Side chains at the interface of a minibinder and a cytochrome P450

Our target is a cytochrome P450 from the fungal order Diaporthales, and the chain we work with may be just one domain of it. The site is a set of strands and their neighbouring loops, offering exposed backbone, a cluster of aromatic rings and several charged side chains.

Here is the target: MFFKTFTLAFSLVTAATASFVKRDETTKLYAYGKGISGFEVFAGPNGTAYIAASPNANLTELSWSSPSVDTTWNVTANITDPELPVDTGRTFYIVNSDAVYEPCGFKAPNEALPADASTTGFFLFGRQAFWSDGSVYEAQFWAKATGETDLYTLNWNKAGIEQIDSVPVTVKTTAPLVLELE

And here is the starting design, a minibinder of 74 residues: EIIVRIGRLSYTLEEITEIAKKKGITEEEVEEKYGGDEALPDDNDYIPEPDELYLFRKVLRLYVYAKRQLRAQQ

Computed backbone of the complex, before any changes:
């Protein structure tokens, strides 16, 4: 659709501010797949990764620290309530075993990692999130339905086989166009 | 050696080479077309369900990237 391409050009023209905003602005990650139109990655109450169309009371909005440069992906919670504790940051992990199918998560500094978890080897390629050990290059993110509309856990499917109530997703830094097209 | 897995797809170096050969794509063409900057624009960034051709192009770009990493280690 040529409208969407020209929308990007118009966005450049209609930008009223000549902003020099640079550096690592807050980076978000979004999942794309069948029935999933760019859902943001959030943290759930027990530190597991979710993807959802919009935030809700049980999900924590995240800022991802320099995923374009770091191979360990740290996040901080976007906490707006000044009475809540300051977030000291968490580290993203996948459960990196072909014998299981588990949600990804965010490890606090004093928490133990799940068995077979990986916290390094992450990188962006073409804005898409990947994991690698130097020989194997994987983007095995899958979304598992929670039963609530437009709410999924973000899982790692190392085996790459079909999983119940699940579809593969691409995790990207590209924000969805839905906000501009309604 | 090099293995690329995306979603339901898994490719070894041997499989990538064979598919490229069957499609008439030389190693020089792969390197030239897919061996550019790491941050190349992705024409499917806005599509929720990328097609098989898009995914295979991503595999080719990763393959070139991975070969370069291996050469740099040796």
């Amino acid at each position: 659709m040529f409208f969407k391409t020209f929308t990007l050009a118009f966005s450049l023209v209609t930008a009223a501010t000549a902003s020099f905003v640079k550096r690592d602005e807050t980076t978000k990650l979004y999942a794309y797949g069948k029935g999933i139109s760019g859902f943001e990655v959030f943290a759930g109450p027990n530190g597991t990764a979710y993807i959802a169309a919009s935030p809700n009371a049980n999900l924590t909005e995240l800022s991802w620290s320099s995923p374009s440069v770091d191979t360990t992906w740290n996040v901080t919670a976007n906490i707006t309530d000044p009475e809540l504790p300051v977030d000291t940051g968490r580290t993203f992990y996948i459960v990196n075993s072909d014998a299981v199918y588990e949600p990804c998560g965010f490890k606090a500094p004093n928490e133990a990692l799940p068995a077979d978890a990986s916290t390094t080897g992450f990188f962006l390629f073409g804005r898409q999130a990947f994991w690698s050990d130097g020989s194997v290059y994987e983007a095995q993110f899958w979304a598992k339905a929670t039963g609530e509309t437009d709410l999924y856990t973000l899982n790692w499917n190392k085996a790459g086989i079909e999983q119940i109530d699940s579809v593969p997703v691409t995790v990207k830094t590209t924000a969805p166009l839905v906000l501009e097209l309604e | 050696e090099i293995i690329v897995r995306i979603g339901r797809l898994s490719y070894t170096l041997e499989e990538i080479t064979e598919i490229a050969k069957k499609k008439g794509i030389t190693e020089e063409e792969v390197e030239e077309k897919y061996g550019g900057d790491e941050a190349l624009p992705d024409d499917n960034d806005y599509i929720p369900e990328p097609d098989e051709l898009y995914l295979f192009r991503k595999v080719l770009r990763l393959y070139v990237y991975a070969k370069r990493q291996l050469r740099a280690q040796q």

Every structure and every change in binding I describe is computed, not measured.

At the start, the binder's first strand pairs with the backbone of target Ser135, Tyr137 and Ala139. Its third helix lies against target Phe123, Phe125, Phe130 and Tyr137, while a loop reaches target Arg127, Lys172 and Thr174. Each candidate makes one edit to the best design so far, which I call the reference.

1. We begin in that binder loop with Glu49 to Tyr, and in predicted binding this candidate roughly matches the reference. The glutamate rests against target Lys34, whereas the tyrosine only grazes it. The binder also shifts, and its Leu62 loses contact with target Phe123. The contact with Lys34 seems to count for little, and we keep the glutamate.

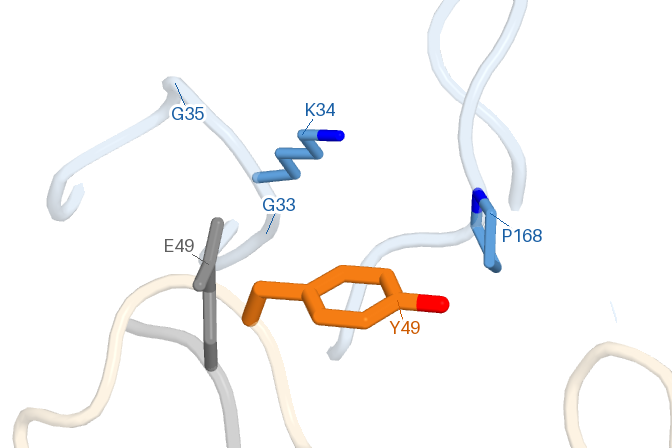
Binder Glu49 to Tyr, with the old side chain in gray, the new one in orange, and target Gly33, Lys34, Gly35 and Pro168 in blue. The close-ups each come from a single predicted structure, whose polar contacts are dashed; a bond that most other predictions lack is treated as absent in the text.

2. Arg5 to Leu, on the binder's first strand, is predicted to weaken binding greatly. The arginine pairs through its backbone with target Tyr137 and Ala139, lies against Glu138 and Gln140, and forms a salt bridge with Glu138. With leucine, the binder cannot be placed reliably on the target. Leucine has the same backbone groups, so I infer that the long, positive side chain is what is missed. Arg5 stays.

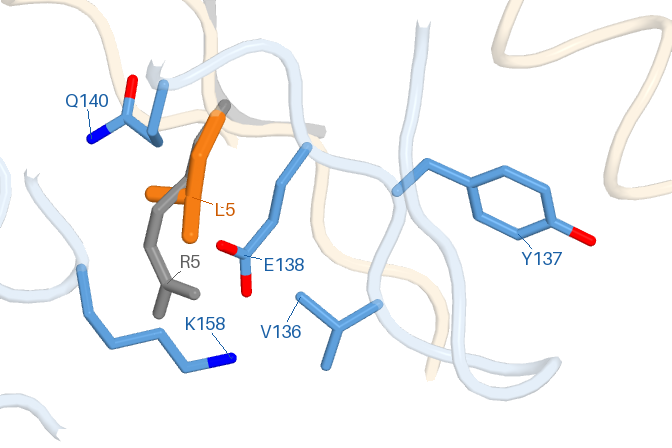
Binder Arg5 to Leu, with target Val136, Tyr137, Glu138, Gln140 and Lys158.

3. Next is Leu40 to Phe in the binder's loop, and the prediction is essentially no change from the reference. The leucine has no lasting contact with the target, while the phenylalanine reaches target Phe125 and Gly126. The binder moves, bringing its Asp43 to target Arg127 and Thr174. Added contacts, then, need not mean a better design, and the edit is set aside.

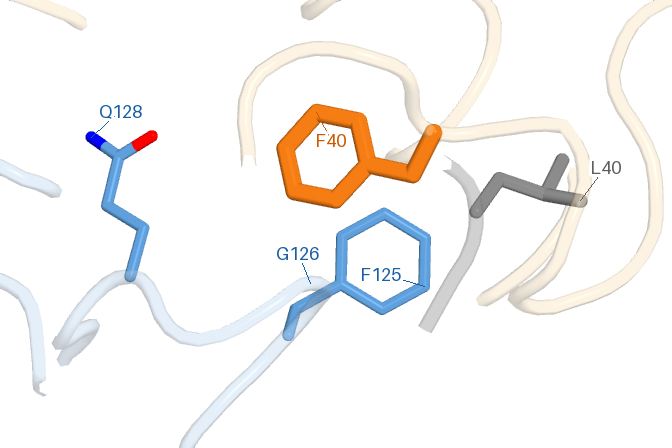
Binder Leu40 to Phe near target Phe125, Gly126 and Gln128, with the old binder laid onto the new pose.

4. Compared with the reference, the binder carrying Arg8 to Gly shows a loss of predicted affinity. In the loop after the first strand, the arginine leans on target Trp142 and Pro168 and pairs its charge with Glu162. Glycine offers only a backbone hydrogen bond to target Gln140, and as the binder shifts, its Ile6 loses its own bond to that residue. Lost side-chain contacts and a looser loop could both contribute. We keep Arg8.

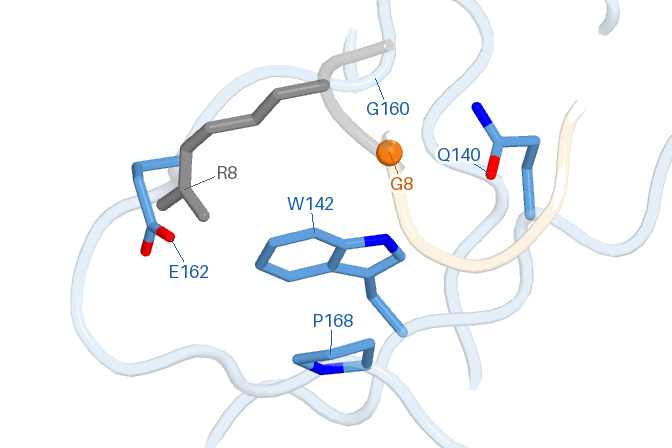
Binder Arg8 to Gly, with target Gln140, Trp142, Gly160, Glu162 and Pro168.

5. In the modelled complex, the Gly7 to Ala candidate binds far less favorably than the reference. This binder glycine sits just past the first strand, its backbone hydrogen-bonded to target Gln140. Add a methyl group and no trustworthy arrangement of the complex emerges. Glycine fits tight spaces and adopts backbone angles that alanine resists, and either property may be needed here. Gly7 stays.

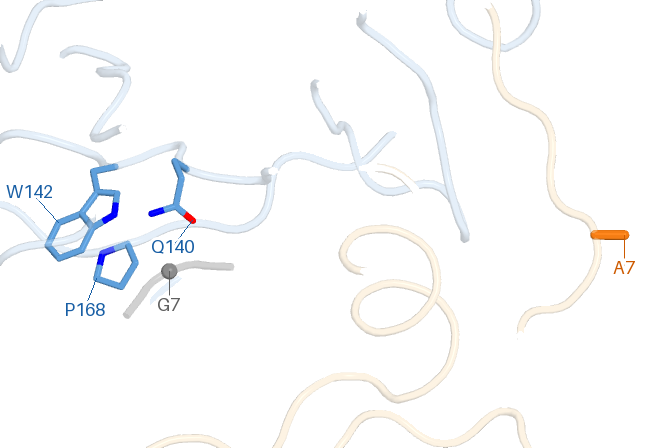
Binder Gly7 to Ala, laid onto the earlier design's pose, with target Gln140, Trp142 and Pro168.

6. Now Leu62 to Lys, on the binder's third helix, which is predicted to underperform the reference by a wide margin. The leucine nestles among target Phe123, Phe125, Phe130 and Tyr137, while the lysine candidate finds no convincing position on the target. The likely reason is the cost of taking a charged group out of water and burying it among nonpolar rings. We keep the leucine.

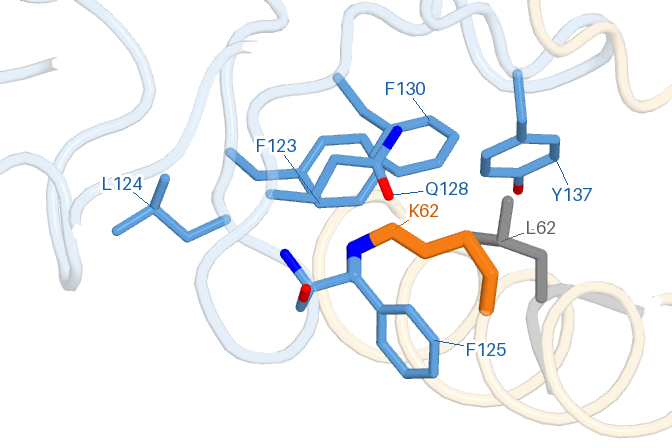
Binder Leu62 to Lys, with target residues including Phe123, Phe125, Phe130 and Tyr137.

7. Asp43 to Glu, in the binder's loop, is predicted to strengthen binding. The edit keeps the charge and adds one carbon, and neither side chain touches the target consistently. Elsewhere, binder Gly7 gains a backbone hydrogen bond with target Ala139, and binder Pro41 and Pro48 settle against target Arg127 and Gly33 respectively, while binder Ile3 leaves target Val136. The benefit may be indirect, since contacts at the edited position do not explain it. This candidate becomes the reference.

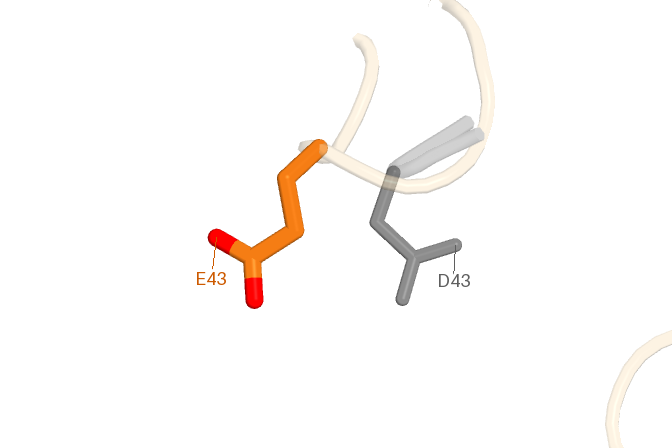
Binder Asp43 to Glu, with the old binder laid onto the new pose and no target residue close enough to draw.

8. With Arg61 to Tyr, on the binder's third helix, the prediction is a step back from the reference. Both side chains lie against target Phe125, so the ring brings no new partner. Meanwhile binder Gly7 loses its bond with target Ala139, and binder Pro48 leaves target Ser37. Perhaps the flexible arginine fits beside Phe125 with less disturbance than a rigid ring does. Arg61 stays.

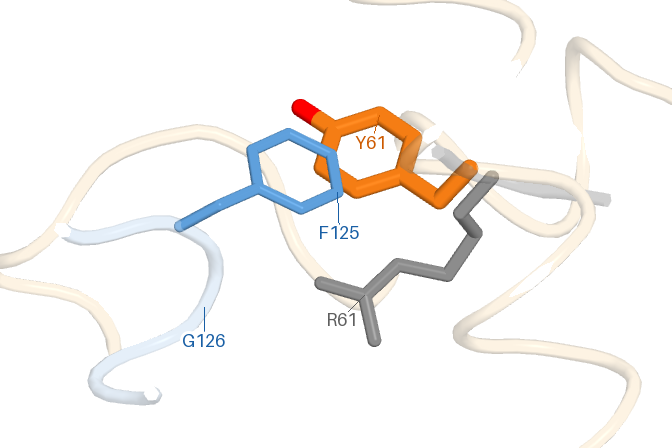
Binder Arg61 to Tyr, with target Phe125 and Gly126.

9. Against the reference, the binder carrying Ile3 to Thr shows about the same predicted affinity. Either residue lets the first strand pair with the backbone of target Ser135 and Tyr137, and both are branched near the backbone, a shape that suits strands. Binder Arg5 adds hydrogen bonds to the backbone of target Lys158 and Ala159, without evident benefit. The reference stands.

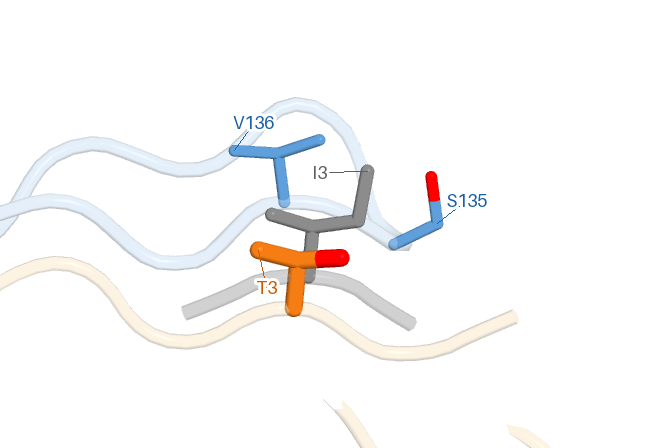
Binder Ile3 to Thr, with target Ser135 and Val136.

10. When the complex is modelled with Tyr65 to Thr, the candidate binds less favorably than the reference. From the binder's third helix, the tyrosine spans target Phe123, Phe125 and Tyr137, but threonine reaches only Phe125. Binder Ala66 also loses touch with target Tyr137. The small side chain probably leaves too much of this aromatic surface uncovered, and threonine is less suited to a helix. We keep Tyr65.

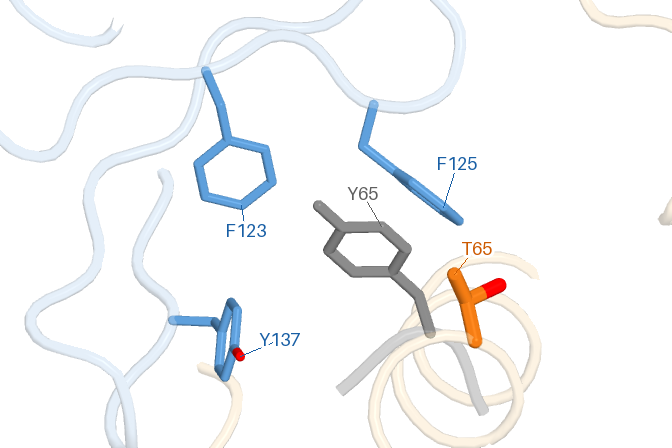
Binder Tyr65 to Thr, with target Phe123, Phe125 and Tyr137.

11. One residue along the binder's helix, Ala66 to Met is expected to underperform the reference. Alanine and methionine both contact target Tyr137. Binder Ile2 and Pro48 gain contacts, but binder Tyr65 comes off target Phe123, and binder Gly7 loses its bond with target Ala139. My reading is that the extra bulk disturbs a close fit. Ala66 stays.

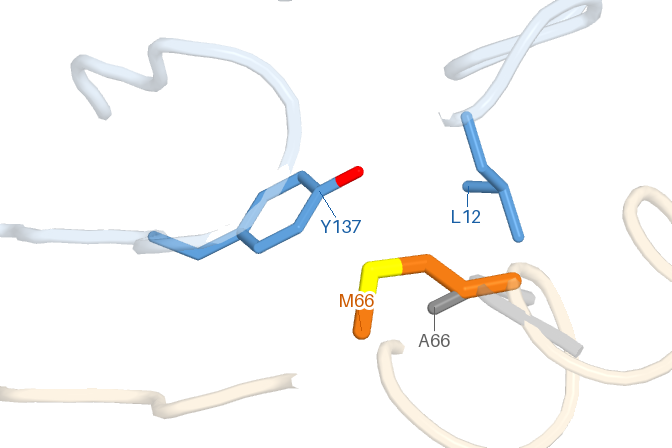
Binder Ala66 to Met near target Leu12 and Tyr137, with the old binder laid onto the new pose.

12. Back on the binder's first strand, Ile3 to Gln is predicted to leave binding about where it is. The backbone bonds to target Ser135 and Tyr137 persist, the glutamine touches target Val136, and binder Arg5 gains a bond to the backbone of target Lys158. With isoleucine, threonine and glutamine faring alike, this position appears to work mainly through its backbone. The reference keeps Ile3.

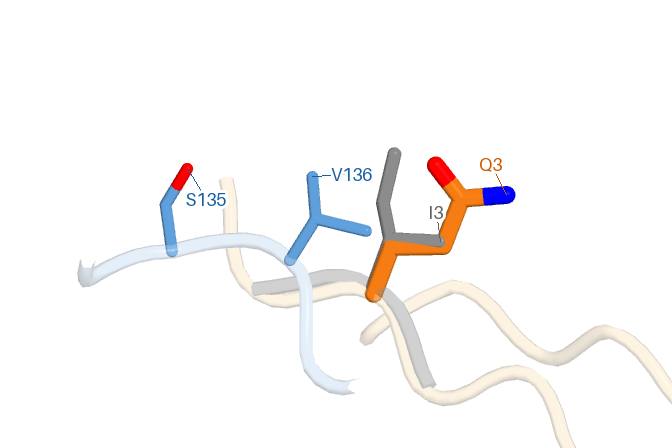
Binder Ile3 to Gln, with target Ser135 and Val136.

13. For Leu40 to Asn, in the binder's loop, the computed result is no real change from the reference. Both residues merely brush target Arg127. Binder Pro41 gains contact with target Thr174, while binder Gly7 loses its bond with target Ala139. Aliphatic, aromatic and polar side chains are all tolerated here, which suggests a peripheral position. Leu40 remains.

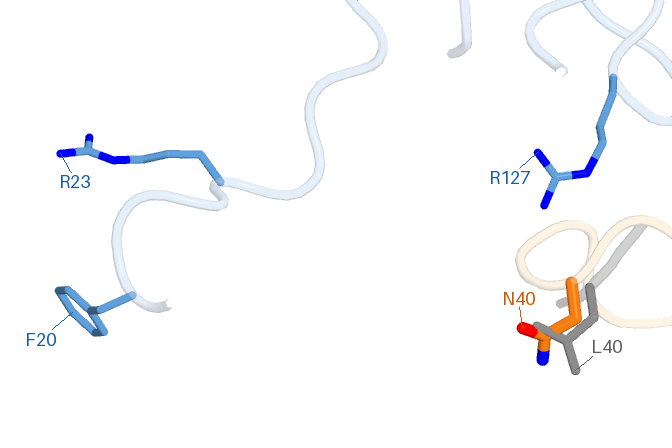
Binder Leu40 to Asn, with target Phe20, Arg23 and Arg127.

14. Relative to the reference, the binder carrying Asp45 to His shows a gain in predicted affinity. This loop aspartate touches target Thr174 and makes a backbone hydrogen bond to Lys172. Histidine gives up that bond, keeps Thr174 and meets target Tyr32. The binder repositions, so its Ile2 reaches target Ser135 and Tyr137, its Ile6 leaves target Phe130 and Ala139, and its Arg5 approaches the similarly charged target Lys158. Contact between the two rings may help, though so may the wider rearrangement. This is the new reference, with Glu43 and His45.

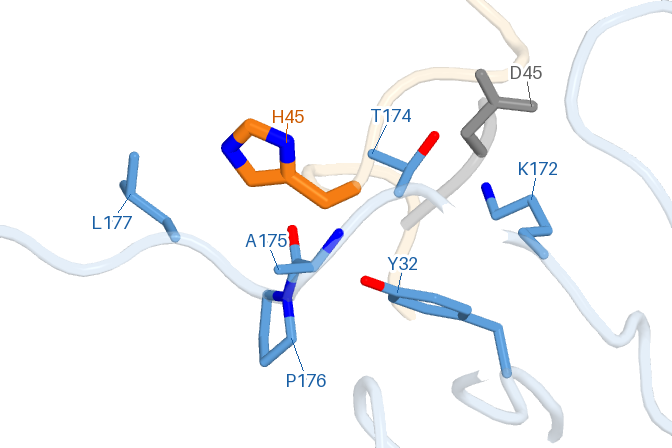
Binder Asp45 to His near target Tyr32, Lys172 and Thr174, with the old binder laid onto the new pose.

15. In the modelled complex, the Asn44 to Tyr candidate binds much less favorably than the reference. The binder's loop asparagine makes a backbone hydrogen bond to target Lys172, which the tyrosine scarcely reaches. The binder shifts and recovers some packing along its first strand, but its Glu43 and Lys58 lose hydrogen bonds to target Gln128 and Thr170 respectively. The large ring plausibly unsettles a loop that supports several polar contacts. We keep Asn44.

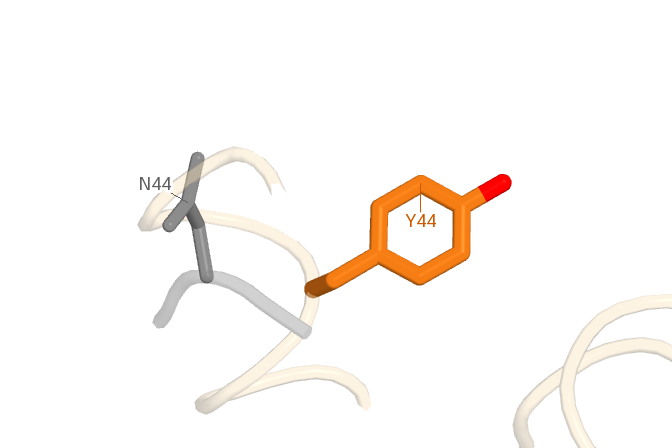
Binder Asn44 to Tyr, with the old binder laid onto the new pose and no target residue near enough to draw.

16. Ile6 to Val, on the binder's first strand, is predicted to outperform the reference. The isoleucine makes only a backbone hydrogen bond to target Gln140, whereas valine, one carbon smaller, sits against target Ala139. Binder Arg8 trades its salt bridge with target Glu162 for a backbone bond with Gly160, binder Arg5 bonds to the backbone of target Lys158, and binder Leu55 meets target Pro168. The smaller side chain may let the strand seat more comfortably. We carry this edit forward.

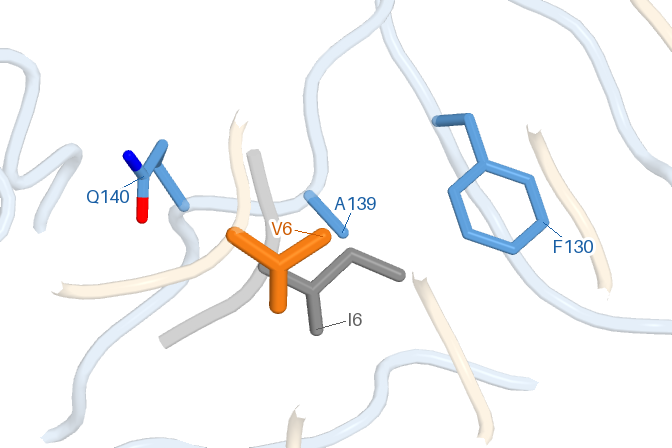
Binder Ile6 to Val, with target Phe130, Ala139 and Gln140.

The best design overall combines Asp43 to Glu, Asp45 to His and Ile6 to Val, and its predicted binding is far better than that of the start.

Here is its sequence: EIIVRVGRLSYTLEEITEIAKKKGITEEEVEEKYGGDEALPDENHYIPEPDELYLFRKVLRLYVYAKRQLRAQQ

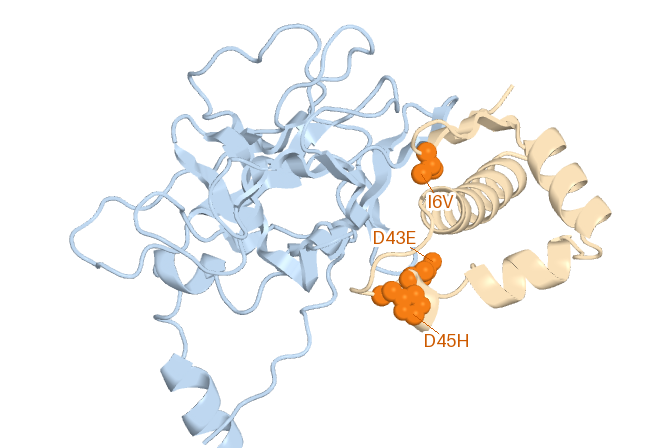
The whole final complex, with the target in pale blue, the binder in pale orange and the side chains that differ from the start as orange spheres.

So what does this target want from a binder? The predictions favor a strand paired with the backbone of target Ser135, Tyr137 and Ala139. On the binder, that goes with a positive Arg5 facing target Glu138, a compact Val6, a glycine at position 7, and arginine over glycine at position 8. They also favor a helix covering the target's aromatic cluster, with a flexible Arg61, a nonpolar Leu62, a broad ring at Tyr65 and a small Ala66. In the final model, binder Tyr54 and Lys58 add hydrogen bonds to target Thr170, though no edit tests them.

In the binder's loop, the predictions favor Glu43 and Asn44, which end up hydrogen-bonded to target Gln128 and Lys172 respectively. They favor His45 too, although its direct contacts do not persist in the final model. Binder positions 3, 40 and 49 tolerate the edits tried. What the predictions most disfavor is trading the charge at position 5 for leucine, adding even a methyl at 7, placing a bulky ring at 44, or burying a charge at 62.